# Fitting an antibody to a DUF6968 surface

The antibody in this study covered a patch of beta strands, with adjoining loops and a little helix, on a DUF6968 domain-containing protein from Alphaproteobacteria. The surface mixed aromatic rings with long, positively charged side chains. Every structure and binding outcome described here was predicted by computer, and none was measured.

Target sequence: MGTLCVERDIYCRRAGAWAKGNISVYQPFQDLKFDEKGDTWRCDISIEWQDFSCRKNHYGSNGYQALELALRLVPSLIAATDDFHKRNLALYSGDVILDSASLREFFHARLIGDV

Starting antibody Fv: VH: EVQLQQSGPELVQPGASVKISCKTSGYTLTDYPMHWVKQSHGKSLEWIGGILPVIGKTSYKQSFKDKATLTVDKSSSTAYMELNSLTSEDSAVYYCATDDGEYWGQGTLVTVSA VL: DILLTQSPAILSVSPGERVSFSCRASQSVSYYLHWFQQRINGSPRLLIEYATFLESGIPSRFSGSGSGTDFTLTINSVESEDIADYYCQQDNKAPLTFGSGTKLEIK

Here is the predicted structure of the unmutated complex.
């Protein structure tokens, strides 16, 4: 996955117990498979808790754009999980349950059904 | 769930062209690359090229730059590969695949008969 | 171009044995090396991404290791369904390249 750029905690509940997971966004890098000129950028994402793991990325025309689009992808990835729909995710151990409202508030998310 | 459905087998004469389609569902062709791979009978896999429309990039292995042309039709969510000036050396199974390699089409057999 | 050399070309083993597949790159690919399985008449199937990450739905008897130029795929206890060709592939830079493959046979 390369060099870590930013990360934050996320918590997932199993059998009434919360455990710490992680959201990691890695430093954008020039992806050489598409561009001899080196102006194709890629930003990698890793999201993990207990028995869940998701590795995704986003491309951009520069490092800024790749990072910005990767950050905007994170809430969509969370919202697509089963644990999100079952209300098993929180920002802190059992404190702020992640749902559509809190994703919009804390991640500035645009979700399915938003304009 | 991502699904890649390729067009059916092709039997063609030398010198002809063929255009293979790869219809996608659940994969955003405008944002993510589509790759194409050749496999001659009993041989290893050979990358032909990849296309990433969002930034206007197409990459080809040097040996395929004059042989293959990759395109994408956003409205039908379909990627295409055209092979021109076919010879018996082009007889193979051709695959489309997602950038992460997790999803592959079923393959398209191209047979160039003398 | 980055050449991927797979050895041996053929592995012939008994059910339950531990088997390892070798892939060596002609220059560093960092961890941008992936392992695929291809059964007869099938499409390639991703087993391991980024050298070590087991894909969802792949049995835990499969594992990957290595970085840079030397990579290994291991099947801890071979089963009859594992009869296939195995390929390594790099996407560190274009052109993307595959190894020549290792065929797994059951004695």
């Amino acid at each position: 996955m390369g060099t870590l750029c930013v990360e934050r905690d996320i918590y997932c509940r199993r059998a009434g117990a919360w455990a710490k997971g992680n959201i990691s966004v890695y430093q954008p890098f020039q992806d050489l498979k598409f561009d001899e000129k080196g102006d194709t950028w890629r930003c990698d994402i890793s999201i993990e808790w207990q028995d869940f793991s998701c590795r995704k990325n986003h491309y951009g025309s520069n490092g800024y754009q790749a990072l910005e689009l990767a950050l905007r992808l994170v809430p969509s990835l969370i919202a697509a999980t089963d644990d999100f729909h079952k209300r098993n995710l929180a920002l802190y151990s059992g404190d702020v349950i992640l749902d559509s409202a809190s994703l919009r508030e804390f991640f500035h998310a645009r979700l399915i059904g938003d304009v | 769930e991502v699904q890649l459905q390729q067009s059916g087998p092709e039997l063609v004469q030398p010198g002809a062209s063929v255009k293979i389609s790869c219809k996608t569902s659940g994969y955003t062709l405008t944002d993510y690359p589509m790759h194409w791979v050749k496999q001659s009978h009993g041989k290893s896999l050979e990358w032909i090229g990849g296309i990433l429309p969002v930034i206007g990039k197409t990459s080809y292995k040097q040996s395929f730059k004059d042989k293959a042309t990759l395109t994408v039709d956003k409205s039908s969510s379909t990627a295409y590969m055209e092979l021109n000036s076919l010879t018996s050396e082009d007889s193979a199974v051709y695959y489309c695949a997602t950038d992460d390699g997790e999803y592959w089409g079923q393959g398209t057999l191209v047979t160039v008969s003398a | 171009d980055i050449l991927l050399t797979q050895s041996p070309a053929i592995l012939s083993v008994s059910p339950g044995e531990r088997v390892s597949f070798s892939c060596r790159a002609s220059q560093s690919v960092s961890y941008y090396l992936h392992w695929f399985q291809q059964r007869i008449n099938g499409s390639p199937r991703l087993l391991i991404e980024y050298a070590t990450f087991l894909e969802s739905g792949i049995p835990s008897r499969f594992s990957g290791s290595g970085s840079g130029t030397d990579f290994t795929l291991t099947i801890n206890s071979v089963e009859s369904e594992d009869i296939a060709d195995y390929y390594c592939q790099q996407d560190n830079k274009a052109p993307l390249t595959f190894g020549s493959g290792t065929k797994l046979e059951i004695k």

Antibody residues carry the label HC (heavy chain) or LC (light chain), and numbering runs sequentially along each chain. A script made each variant by swapping residues in the template, meaning the best design up to that point.

## Around target Lys33 and Phe34

The first variant made the swap LC A94L in CDR-L3, where the alanine rested against target Lys33. Predicted affinity decreased. The antibody could not be placed reliably on the target, so the new contacts were unknown, though leucine may have been too bulky for the spot.

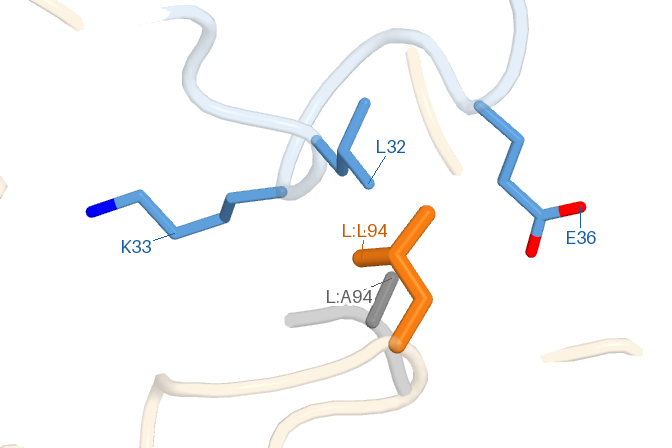
LC A94L beside target Leu32, Lys33 and Glu36, with the old side chain in gray, the new one in orange and target residues in blue. Here and below, any dashes link polar atoms that lie close in one sampled model; some don't hold up in repeat predictions, and the text doesn't count them.

Next, HC G50D in CDR-H2 was paired with LC N92L in CDR-L3. The glycine had grazed target Phe34, and the asparagine had grazed target Leu32. Predicted affinity decreased sharply, and no dependable binding arrangement emerged. Pushing a charged group against an aromatic ring could have been costly, but neither swap was tested alone.

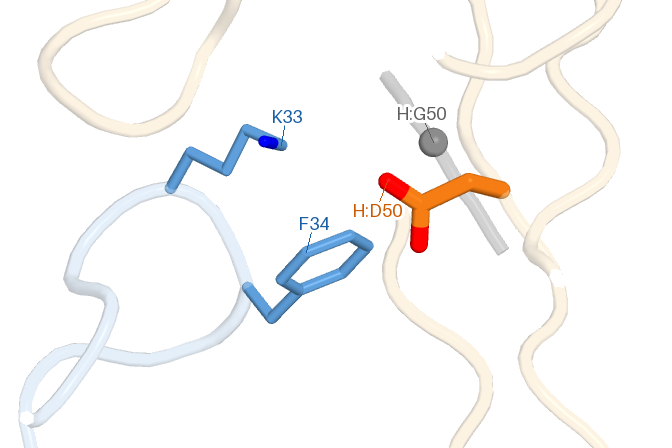
HC G50D beside target Lys33 and Phe34.

HC D99N came with LC Y32L. In CDR-H3, HC Asp99 formed a salt bridge with target Lys33 and both packed against and hydrogen-bonded to target Tyr59. LC Tyr32 only brushed target Phe29 and Asp44. Predicted affinity held about level, and the template was kept.

HC Asn99 now hydrogen-bonded to target Asn57, as did HC Asp100 and LC Tyr50. LC Leu32 lightly touched target Arg42, which gained a salt bridge from LC Asp91, while LC Glu49 lost its bridge to target Arg55. The polar network seemed to have traded partners at little net cost.

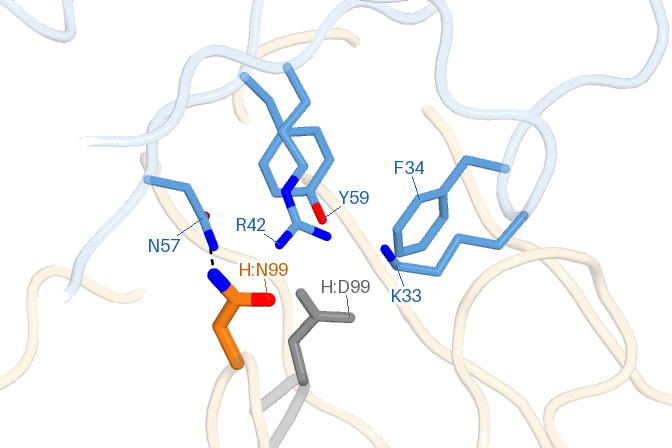
HC D99N among target Lys33, Phe34, Arg42, Asn57 and Tyr59.

LC A94V replaced the methyl group lying against target Lys33 with a short, branched side chain. The result was a decrease in predicted affinity, with the antibody's placement uncertain. Even valine may have needed more room than this position offered.

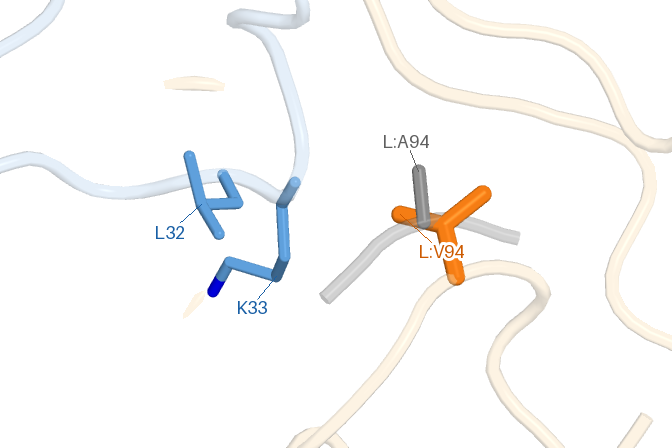
LC A94V next to target Leu32 and Lys33.

Another variant combined HC P33F with HC D99N. The CDR-H1 proline nestled against target Phe34 and Tyr59, while the aspartate engaged target Lys33 and Tyr59. Predicted affinity decreased steeply, leaving no trustworthy contacts to inspect. Since HC D99N had been tolerated in another pairing, suspicion fell on the phenylalanine, which might have crowded the two target rings.

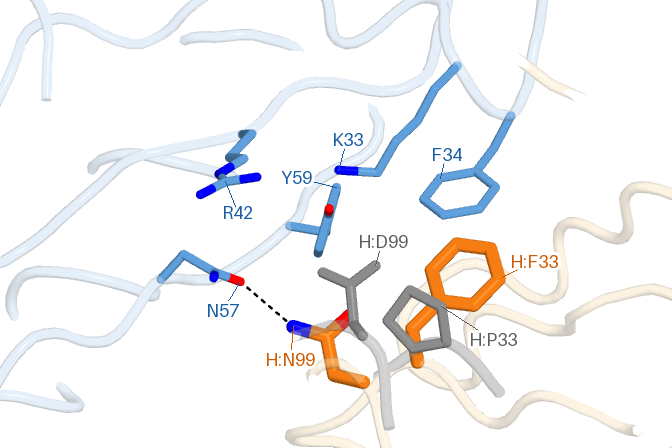
HC D99N and HC P33F with target Lys33, Phe34, Asn57 and Tyr59.

HC S59W was tried alongside LC A94I. The CDR-H2 serine hydrogen-bonded to the backbone of target Lys33 and touched target Phe34, and the alanine leaned on the same lysine. This pair decreased predicted affinity and gave no convincing complex. Both swaps added bulk beside one target loop, and one removed a bonding hydroxyl, so either could have been responsible.

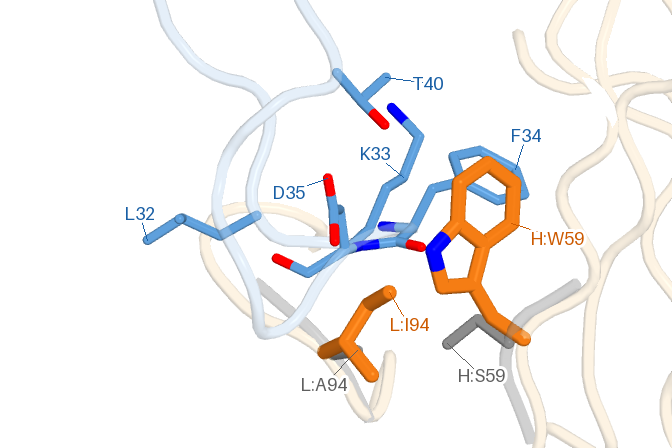
LC A94I and HC S59W, laid onto the template's pose, near target Leu32, Lys33, Phe34 and Asp35.

## Along the strand from target Arg55 to Gly60

HC I55A trimmed a CDR-H2 side chain that covered target Thr40, Gly60 and Ser61. Its partner, LC E49W, replaced a framework glutamate that formed a salt bridge with target Arg55. There was little change in predicted affinity, so neither swap was retained.

HC Ala55 scarcely reached target Thr40, and LC Trp49 lay against target Arg55, which LC Phe53 no longer packed against. The antibody also shifted, bringing HC Tyr32 onto target Asn57 and both HC Asp99 and HC Asp100 into salt bridges with target Arg42. These gains may have offset the losses.

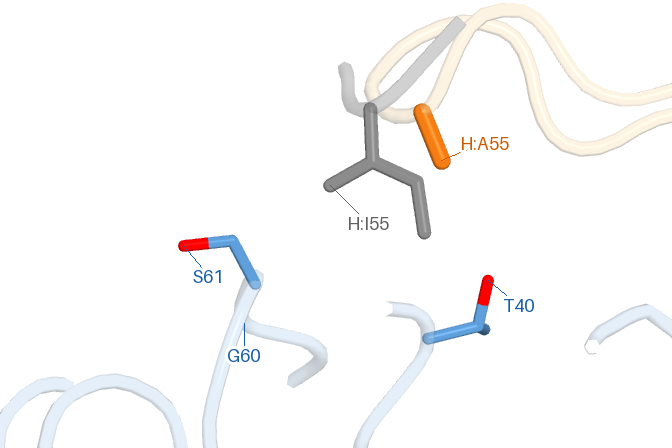
HC I55A beside target Thr40, Gly60 and Ser61.

The next pair was HC L52I and LC Y31K. The CDR-H2 leucine sat against target Phe34 and Tyr59. The CDR-L1 tyrosine packed against target Met1 and hydrogen-bonded to the backbone of that residue and target Gly2. Predicted affinity was essentially unchanged, and the template stood.

HC Ile52 kept both aromatic neighbors, as might be expected of a similar hydrocarbon. LC Lys31 found no lasting partner, but LC Ala94 gained a backbone-to-backbone hydrogen bond with target Leu32, perhaps compensating.

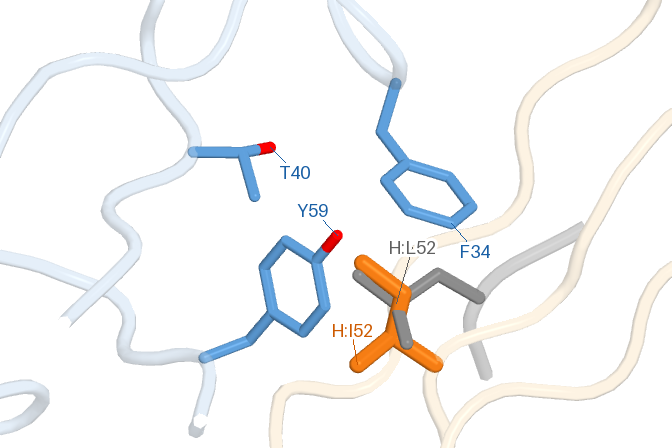
HC L52I with target Phe34, Thr40 and Tyr59.

HC I55D put a charge where isoleucine had met target Thr40, Gly60 and Ser61, while LC E55L changed a CDR-L2 residue with no consistent target contact. Predicted affinity decreased, and the binding geometry was unresolved. Partly burying an aspartate without a positive partner was one plausible cause, although the two effects could not be separated.

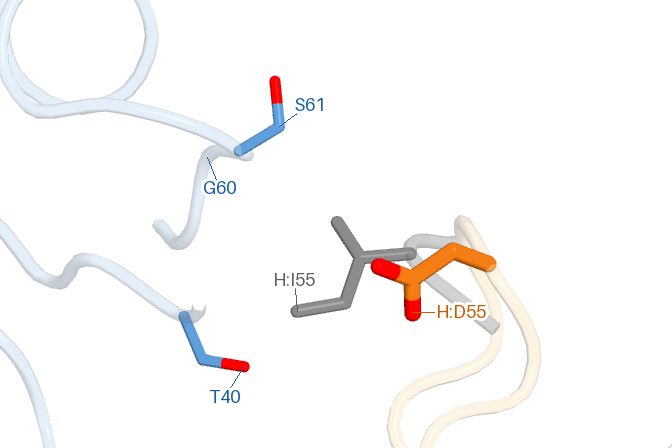
HC I55D near target Thr40, Gly60 and Ser61.

On its own, LC E55Q neutralized that same noncontacting glutamate. Predicted affinity stayed about where it was, and the swap was dropped. Glutamine made no stable contact either, suggesting that the charge here mattered little.

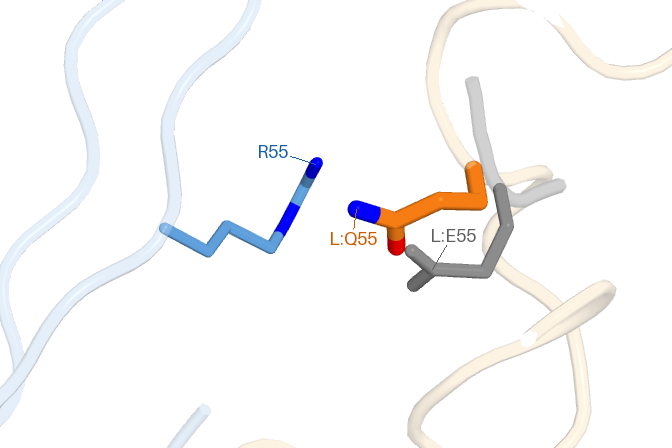
LC E55Q shown with target Arg55.

## Target Lys56, His58 and their neighbors

HC Y32F removed a hydroxyl from a CDR-H1 ring that skimmed target Asn57, His58 and Leu73. In the same variant, LC F53Y added one to a CDR-L2 ring resting on target Arg55. Predicted affinity increased, and this variant became the template.

HC Phe32 now packed against target His58 and the helix residue Leu73, LC Tyr53 stayed on target Arg55, and LC Ala94 gained a backbone hydrogen bond with target Leu32. A less polar ring may have suited the leucine surface, though the credit belonged to the pair.

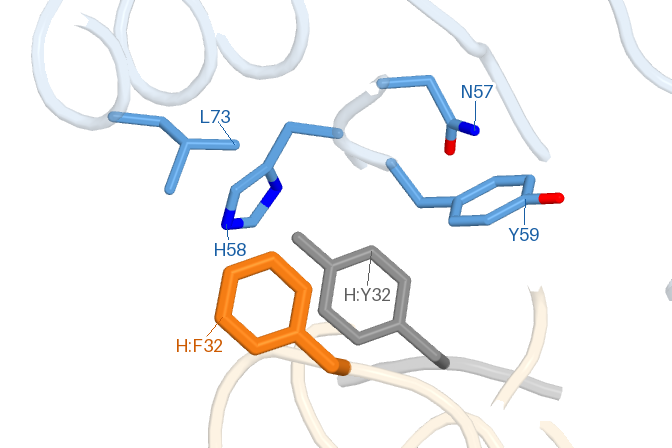
HC Y32F among target Asn57, His58, Tyr59 and Leu73.

HC D100K reversed the charge of a CDR-H3 residue that formed a salt bridge with target Lys56. This single swap increased predicted affinity and was carried forward. The new lysine hydrogen-bonded to the backbone of target Arg55. Its length probably let it reach a carbonyl oxygen, and the old bridge may have been worth little, as is common when water competes for both charges.

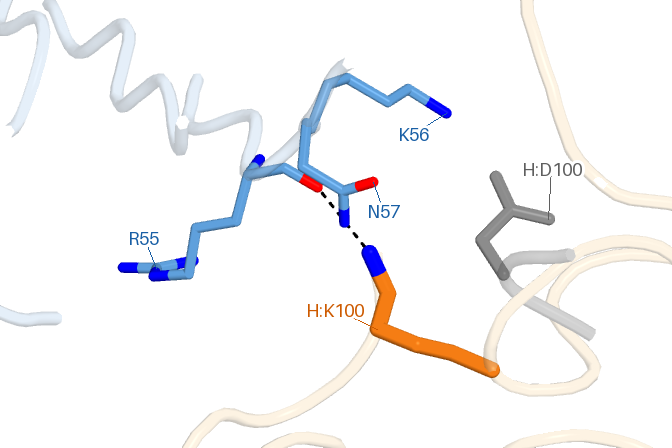
HC D100K beside target Arg55, Lys56 and Asn57.

HC L29I in CDR-H1 and LC E55M in CDR-L2 altered two residues that lacked steady contact with the target. An increase in predicted affinity followed, and both joined the template. Neither new side chain engaged the target consistently, so the contacts did not explain the gain.

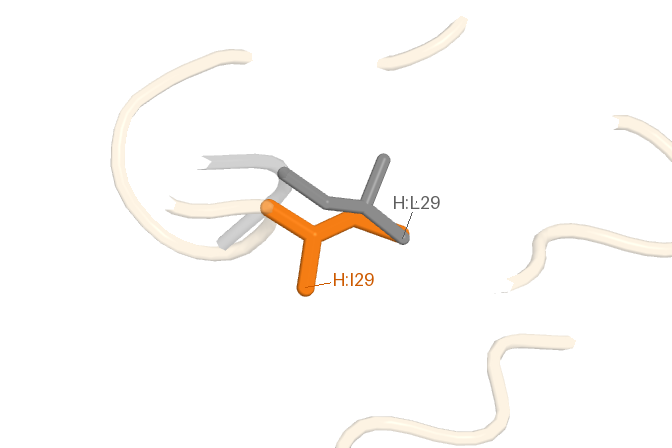
HC L29I, with no target residue close enough to be drawn.

## Target Arg55 and the Phe34 loop

HC H35M replaced a CDR-H1 histidine that lay against target Phe34, and LC E49W removed the glutamate paired with target Arg55. Predicted affinity decreased greatly, and no reliable pose was found. LC E49W had been tolerated with a different partner swap, which hinted that the histidine ring mattered, but the template had changed since then too.

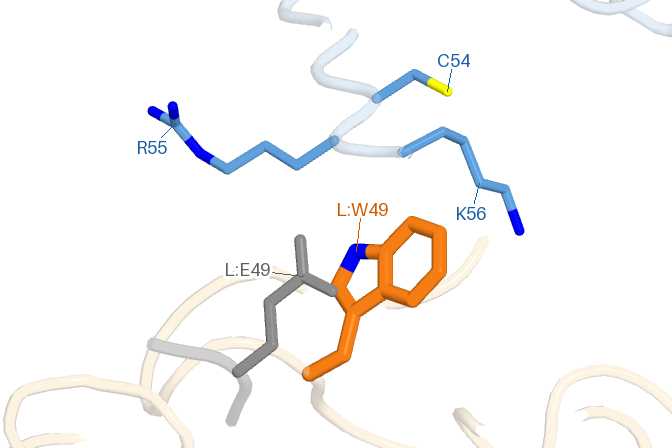
LC E49W near target Cys54, Arg55 and Lys56.

LC A94L was then made in the updated template, where the alanine still touched target Lys33. Once again, predicted affinity decreased. The leucine reached both target Lys33 and Phe34, but HC Ser59 lost its backbone hydrogen bond to the first and its packing against the second. The larger side chain apparently gained contact at a neighbor's expense, consistent with the earlier losses at this position.

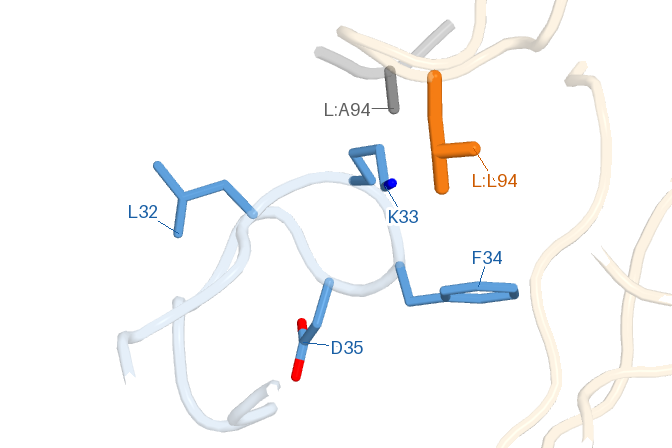
LC A94L with target Leu32, Lys33, Phe34 and Asp35.

HC L52I was also paired with LC N92K. The leucine contacted target Phe34 and Tyr59, and the asparagine just brushed target Lys33. Predicted affinity hardly moved, leaving the template in place.

HC Ile52 preserved the aromatic packing, while LC Lys92 only grazed target Leu32 and Lys33. That target lysine gained a salt bridge from HC Asp99 but lost hydrogen bonds with HC Ser59 and LC Asp91, seemingly an even exchange.

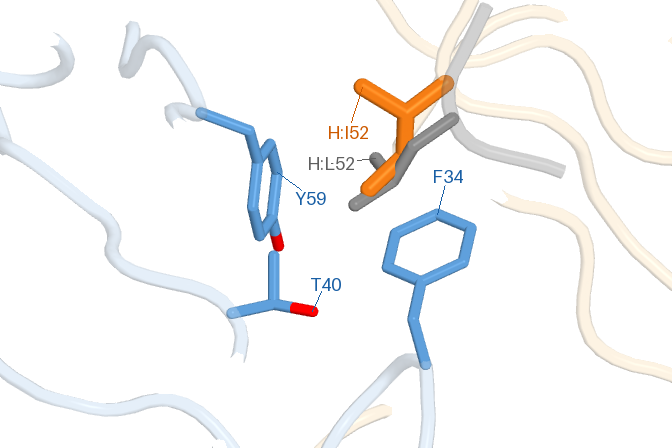
HC L52I beside target Phe34, Thr40 and Tyr59.

## What this surface wanted

The best design carried HC L29I, Y32F and D100K together with LC F53Y and E55M. Its predicted affinity had increased greatly over the start, and its interface was modelled with confidence.

Final antibody Fv: VH: EVQLQQSGPELVQPGASVKISCKTSGYTITDFPMHWVKQSHGKSLEWIGGILPVIGKTSYKQSFKDKATLTVDKSSSTAYMELNSLTSEDSAVYYCATDKGEYWGQGTLVTVSA VL: DILLTQSPAILSVSPGERVSFSCRASQSVSYYLHWFQQRINGSPRLLIEYATYLMSGIPSRFSGSGSGTDFTLTINSVESEDIADYYCQQDNKAPLTFGSGTKLEIK

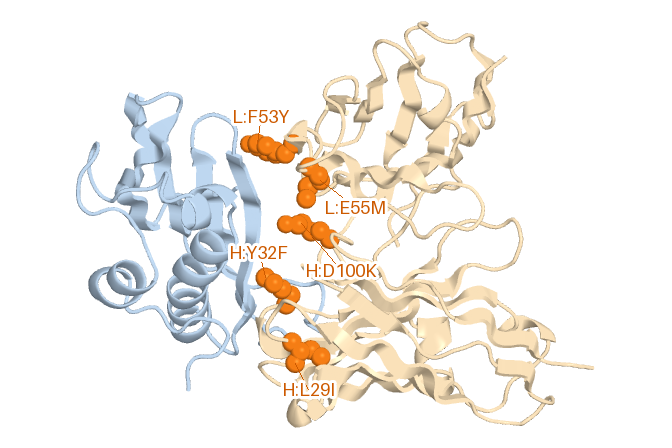
The whole final complex, with the target in pale blue, the antibody in pale orange and side chains that differ from the start as orange spheres.

The predictions favored a close fit around target Lys33, Phe34 and Tyr59. HC Pro33, HC His35 and an aliphatic residue at HC 52, either leucine or isoleucine, met the aromatic patch. Small side chains at HC Ser59 and LC Ala94 held the loop, helped by LC Asp91.

Farther along, they favored a phenylalanine at HC 32 against target Leu73 and Lys56, paired with a tyrosine at LC 53 on target Arg55. LC Glu49 and LC Tyr50 also engaged that arginine, and lysine at HC 100 bonded to its backbone. In the final model, HC Glu102 supplied the salt bridge to target Lys56, and HC Asp99 hydrogen-bonded to target Asn57.

The clearest thing to avoid was extra bulk at LC 94, since every variant that enlarged it lost predicted affinity. Aspartate at HC 50 or 55, large rings at HC 33 or 59, and methionine at HC 35 also looked unfavorable, though each was tested only alongside another swap.